The starting design is an 84-residue helical minibinder against a histidine kinase from Komagataeibacter.

Target: MTSPARDSADTTDDRLRRHIHDIRGHLSPAMLRADSLASSTDERTREAARDILAALDAATEELSAMRQLLAARRP

Starting design: FLDEVEEIAEKVKGNPRLQRAMRNSGRAIQPAKQAIVDRVREAGDDLPEEVATLREIIRLIESLMRSVIAYKRSPVDYLDELNS

A model of the two together, with the target as the first chain:
């Protein structure tokens, strides 16, 4: 019953899931590099790294919320 | 890439919670972008390895910016700002 009405929304949802997955694939290397900066001997660089890591973590949480909203649409 | 994001954003318009989450993710990325720009400007030609790492991080963030319609900006604008 729900399958035919889902064609357009499912295709868009699948593409958005792929984008979220690709974004998370970019987040991991970015967080790793920011983590290496958190070990810098320069205090200003450590502060920037902490800010970068906090922002990337917040974005990861928002992307997870988006993924859960998309999953709720599929049930 | 950007065309696909806009298509998805049109579908999201009918779902205010999803649209808000998309905007929130883009807003969450902005402090990372700003921290990178500020640190690169402060370091100048000091700490060239750290600056190279910061530039690598911003390149990785570019695909995040492309995927978040609310903060649609050209990566060239960001790089042009650094090179000005």
């Amino acid at each position: 019953m729900t399958s035919p009405a889902r064609d357009s929304a499912d295709t868009t949802d699948d593409r958005l899931r792929r984008h979220i997955h690709d974004i998370r694939g970019h987040l991991s290397p970015a967080m790793l590099r920011a983590d290496s900066l958190a070990s810098s001997t320069d205090e200003r660089t450590r502060e920037a790294a902490r800010d970068i890591l906090a922002a990337l973590d917040a974005a990861t949480e928002e992307l997870s919320a988006m993924r859960q909203l998309l999953a709720a649409r599929r049930p | 890439f950007l065309d696909e994001v806009e298509e998805i954003a049109e579908k999201v318009k009918g779902n205010p919670r999803l649209q808000r989450a998309m905007r929130n993710s883009g807003r969450a990325i902005q402090p990372a972008k700003q921290a990178i720009v500020d640190r690169v400007r402060e370091a100048g030609d000091d700490l060239p390895e750290e600056v190279a790492t910061l530039r690598e991080i911003i390149r990785l963030i570019e695909s995040l910016m492309r995927s978040v319609i609310a903060y649609k900006r050209s990566p060239v604008d960001y790089l042009d700002e650094l090179n000005s």

The binder's second helix lies along the target from Arg44 to Leu69, and its third from target Ile23 to Leu37, while its first reaches target Thr12 to His19. All structures and binding outcomes here are computed predictions, not measurements. Each mutant changes binder residues in the working design, the best so far, and is compared with it.

## Thr53Asp+Ile57Thr

Problem: Thr53 touches target Arg33 and Leu37, and Ile57 target Arg33 and Ala34. Would dropping Thr53Asp+Ile57Thr mean missing a better binder?

Solution: No, drop it; predicted binding declines sharply, and no reliable pose emerges. Added polarity may spoil the packing at either position.

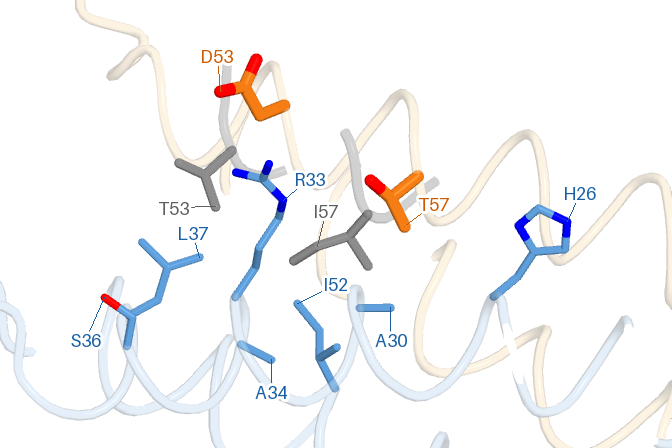
Thr53Asp+Ile57Thr near target Arg33, Ala34 and Leu37, with old side chains gray, new ones orange and target residues blue. The close-ups each come from a single predicted structure, whose polar contacts are dashed; the text goes by what most predictions agree on, which may be fewer bonds.

## Leu60Asn

Problem: Leu60 rests on target Pro29 and Ala30. Does Leu60Asn hold the target more tightly?

Solution: Seemingly not; its predicted grip loosens and its placement becomes uncertain. Asparagine may offer too little hydrocarbon to cover this nonpolar patch.

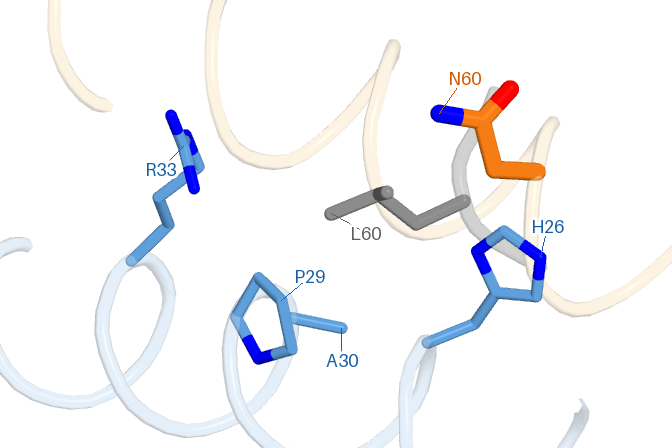
Leu60Asn, laid onto the earlier pose, near target Pro29 and Ala30.

## Ala21Gly+Ile36Phe

Problem: Ala21 touches target Met66, and Ile36 target Ile52. What's the binding outcome of Ala21Gly+Ile36Phe?

Solution: A large predicted reduction, with no dependable pose. Glycine could loosen the helix, or phenylalanine crowd the interface.

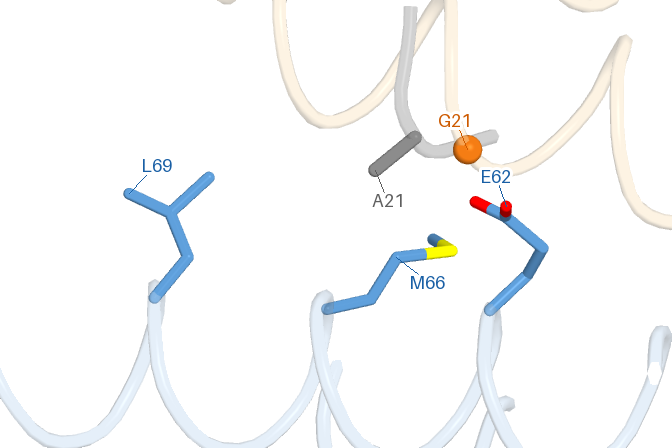
Ala21Gly near target Glu62, Met66 and Leu69.

## Ile8Ser+Ala32Tyr

Problem: Ile8 meets target Arg15, Leu16 and His19, and Ala32 target Ile52. Will Ile8Ser+Ala32Tyr engage the target more strongly?

Solution: No, far less strongly in the prediction, which cannot place the binder reliably. Lost packing at serine or excess bulk at tyrosine could be responsible.

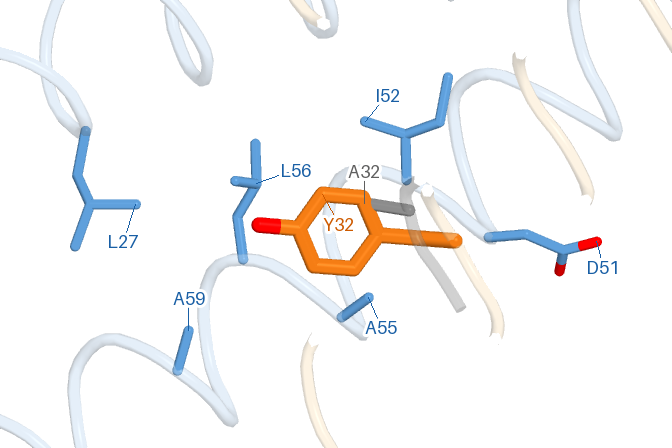
Ala32Tyr near target Ile52, Ala55 and Leu56.

## Ala21Met

Problem: Ala21 sits against target Met66. If I introduce Ala21Met, does binding go down?

Solution: No, predicted binding holds steady. Methionine also reaches target Ala65 and Leu69, without evident benefit, so alanine stays.

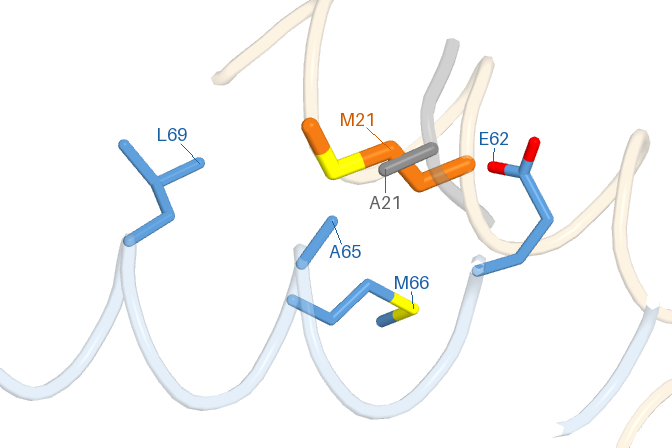
Ala21Met beside target Ala65, Met66 and Leu69.

## Asn15Tyr

Problem: Asn15, in a binder loop, grazes target Arg73. Could you say whether Asn15Tyr is favorable?

Solution: Yes, it is predicted to be highly favorable, and becomes the working design. Tyrosine only brushes target Thr12 and Arg73, which hardly explains the gain. The effect may be indirect, as binder Ser67 and Tyr78 gain hydrogen bonds to target His19.

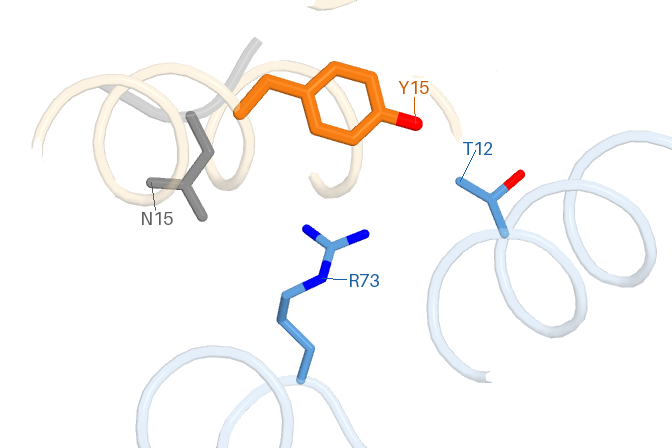
Asn15Tyr near target Thr12 and Arg73.

## Ile36Ala

Problem: Ile36, in the second helix, leans on target Ile52. Would dropping Ile36Ala mean missing a better binder?

Solution: No, drop it; predicted binding declines. Alanine scarcely reaches Ile52, the binder shifts, and both new hydrogen bonds to target His19 disappear. Isoleucine probably braces this particular pose.

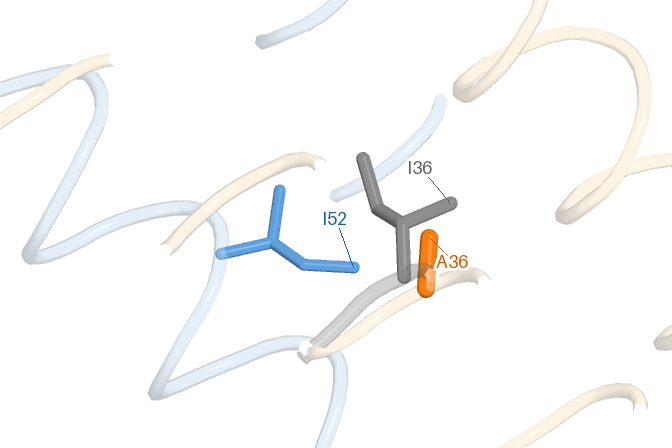
Ile36Ala beside target Ile52.

## Asn24Lys+Leu60Thr+Leu82Trp

Problem: Asn24 touches target Glu62; Leu60 covers target His26, Pro29 and Ala30; Leu82 meets target Arg15 and Leu16. Does Asn24Lys+Leu60Thr+Leu82Trp hold on more tightly?

Solution: Seemingly not; the modelled grip loosens. In a shifted pose, lysine keeps its partner, threonine loses target Pro29, and tryptophan finds no lasting contact. Either loss might matter.

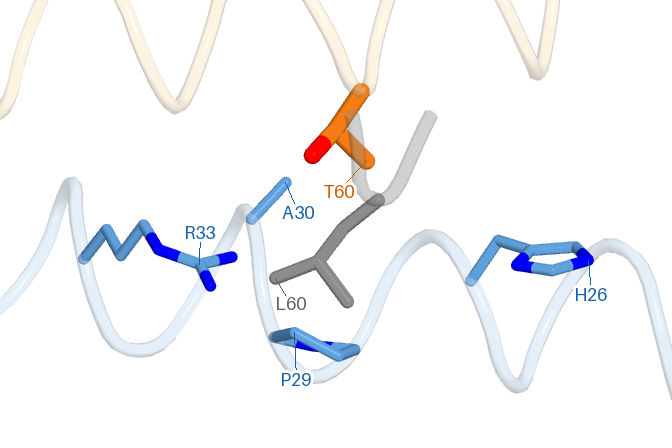
Leu60Thr near target His26, Pro29 and Ala30.

## Lys72Met

Problem: Lys72, in the third helix, has no consistent target partner. What's the binding outcome of Lys72Met?

Solution: No meaningful predicted shift, so lysine stays. Methionine reaches target Met66, but the binder moves and loses hydrogen bonds to target His19, perhaps cancelling the gain.

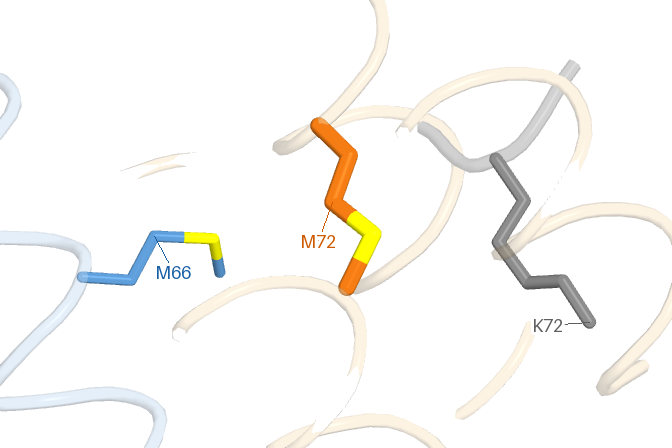
Lys72Met beside target Met66, with the old binder laid onto the new pose.

## Ser25Ala+Pro31Asp+Pro75Ile

Problem: Ser25 grazes target Ala59, Glu62, Leu63 and Met66; Pro31 brushes target Ala55; Pro75 has no stable contact. Will Ser25Ala+Pro31Asp+Pro75Ile engage more strongly?

Solution: Yes, stronger binding is predicted, and all three carry forward. The binder resettles with Ala25 against target Leu63 and Ile75 against target Leu70, while Asp31 remains peripheral. Nonpolar packing and removing helix-disrupting prolines may both help, though no change is isolated.

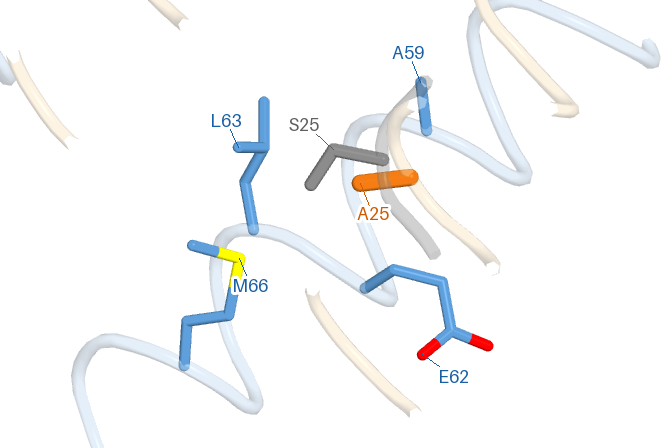
Ser25Ala among target Ala59, Glu62, Leu63 and Met66.

## Leu60Arg

Problem: Leu60 covers target Pro29 and Ala30. If I introduce Leu60Arg, does binding go down?

Solution: No, computed binding holds steady, and leucine stays. Arginine covers the same pair, its long hydrocarbon stem probably supplying what asparagine and threonine lack.

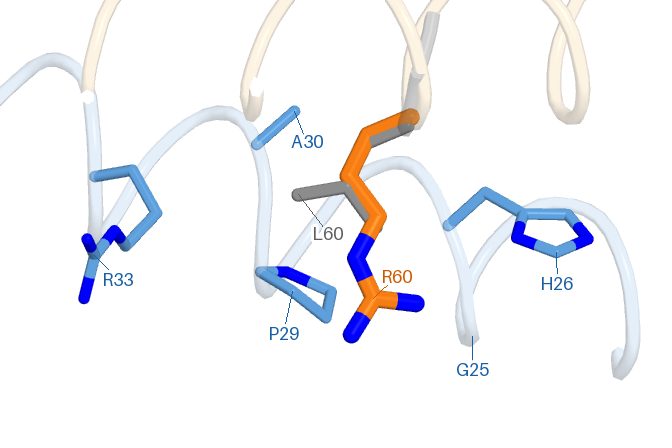
Leu60Arg near target Pro29, Ala30 and Arg33.

## Leu82Glu

Problem: Leu82, near the binder's end, now skims target Arg73. Could you say whether Leu82Glu is favorable?

Solution: It is predicted to be neutral and is not kept. Glutamate forms a salt bridge with Arg73, which may only repay the cost of shedding water.

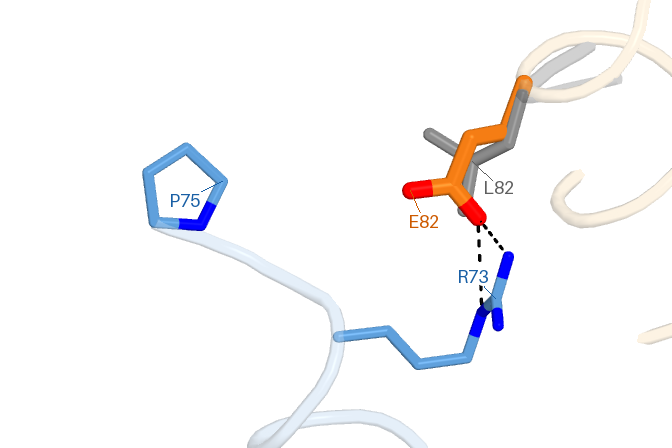
Leu82Glu near target Arg73 and Pro75.

## Arg39Phe+Ser74Thr+Glu81Ala

Problem: Arg39 forms a salt bridge with target Asp42, while Ser74 and Glu81 hydrogen-bond to target His19 and Thr12, respectively. Would dropping Arg39Phe+Ser74Thr+Glu81Ala mean missing a better binder?

Solution: No, it is expected to bind about the same. Phenylalanine lies against target Arg44, Thr45 and Ala48, and threonine adds a hydrogen bond to target Arg15. These may offset the lost links to target Asp42 and Thr12.

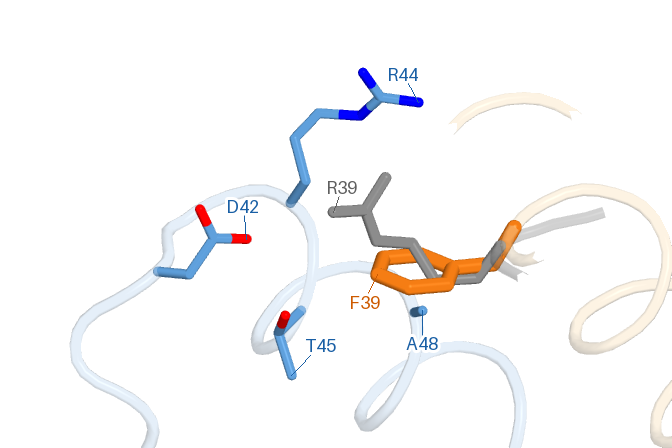
Arg39Phe near target Asp42, Arg44, Thr45 and Ala48.

## Glu42Tyr+Ser67Tyr

Problem: Glu42 grazes target Arg44, and Ser67 nestles against target Asp22 and Ile23. Does Glu42Tyr+Ser67Tyr hold on more tightly?

Solution: Seemingly not; its predicted grip loosens greatly. Tyr42 hydrogen-bonds to target Arg44, while Tyr67 trades target Ile23 for His26. Binder Ala70 leaves target His19, suggesting crowding along the third helix, though either change could contribute.

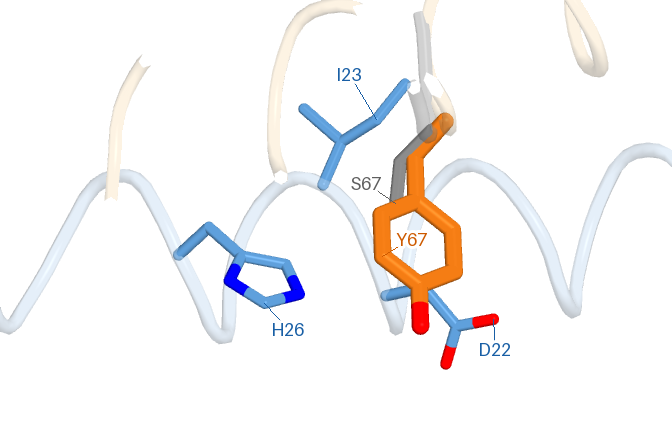
Ser67Tyr beside target Asp22, Ile23 and His26.

## Ile36Ala+Tyr78Lys

Problem: Ile36 touches target Ile52, and Tyr78 target Thr12, Leu16, Leu70 and Arg74. What's the binding outcome of Ile36Ala+Tyr78Lys?

Solution: A predicted improvement, and both join the working design. Lysine retains most of tyrosine's packing and adds a salt bridge to target Asp13. Alanine now reaches target Ile52, so the current pose may tolerate it better than the earlier one. Neither change can be credited alone.

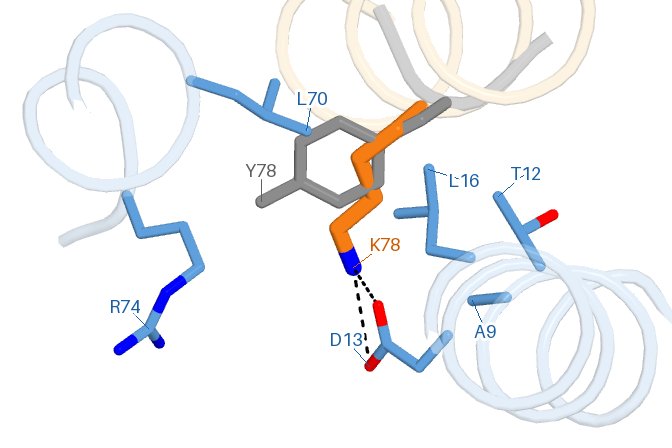
Tyr78Lys among target Thr12, Asp13, Leu16 and Leu70.

## Ser67Trp

Problem: Ser67 still meets target Asp22 and Ile23. If I introduce Ser67Trp, does binding go down?

Solution: Yes, predicted binding drops steeply. Tryptophan hydrogen-bonds to target His26 but loses Ile23, and binder Ala70 again leaves target His19. As with tyrosine, a large ring probably disrupts the close fit between helices.

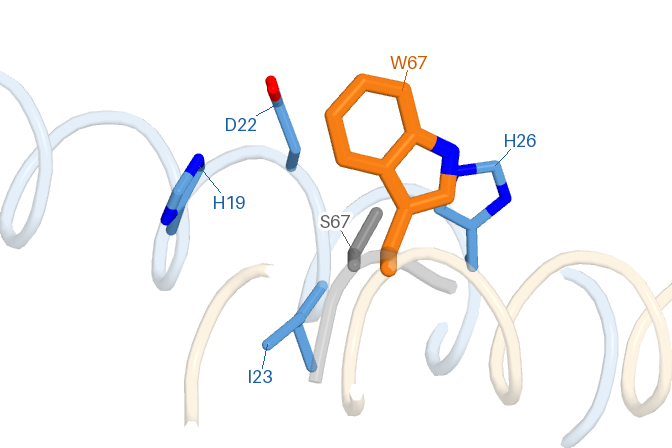
Ser67Trp near target His19, Asp22, Ile23 and His26.

## What the target wants

The best design overall carries Asn15Tyr+Ser25Ala+Pro31Asp+Ile36Ala+Pro75Ile+Tyr78Lys and is predicted to bind far better than the start.

Final design: FLDEVEEIAEKVKGYPRLQRAMRNAGRAIQDAKQAAVDRVREAGDDLPEEVATLREIIRLIESLMRSVIAYKRSIVDKLDELNS

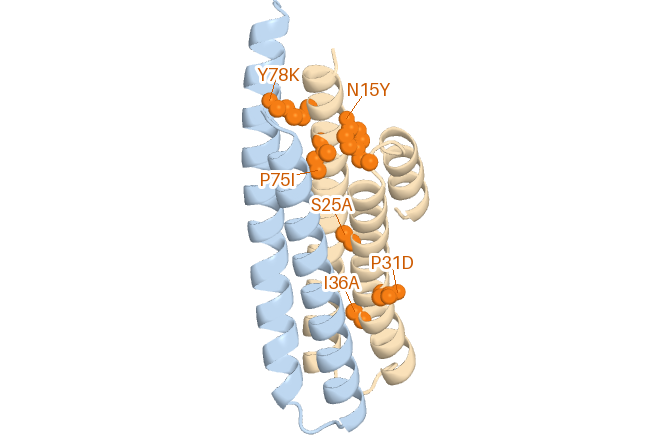
The final complex, with the target pale blue, the binder pale orange and side chains differing from the start as orange spheres.

The predictions favor close, largely nonpolar packing along two binder helices. Small Ala25 and Ala32 fit against target Leu63 and Leu56, while Thr53 and Ile57 cover the region around target Arg33. Binder position 60 wants enough hydrocarbon, from leucine or arginine, to span target Pro29 and Ala30. Farther along, Tyr71 and Ile75 cover target Leu16, Ile23, Met66 and Leu70, and Lys78 pairs with target Asp13.

Tyrosine at binder position 15 gives the clearest single predicted gain, though its mechanism is uncertain; the other retained changes are supported only in groups. The predictions argue against large rings at binder position 67, short polar residues at 60 and, less certainly, bulk at 32 or 36 and added polarity at 53 or 57. An extra contact or salt bridge alone does not ensure better predicted binding.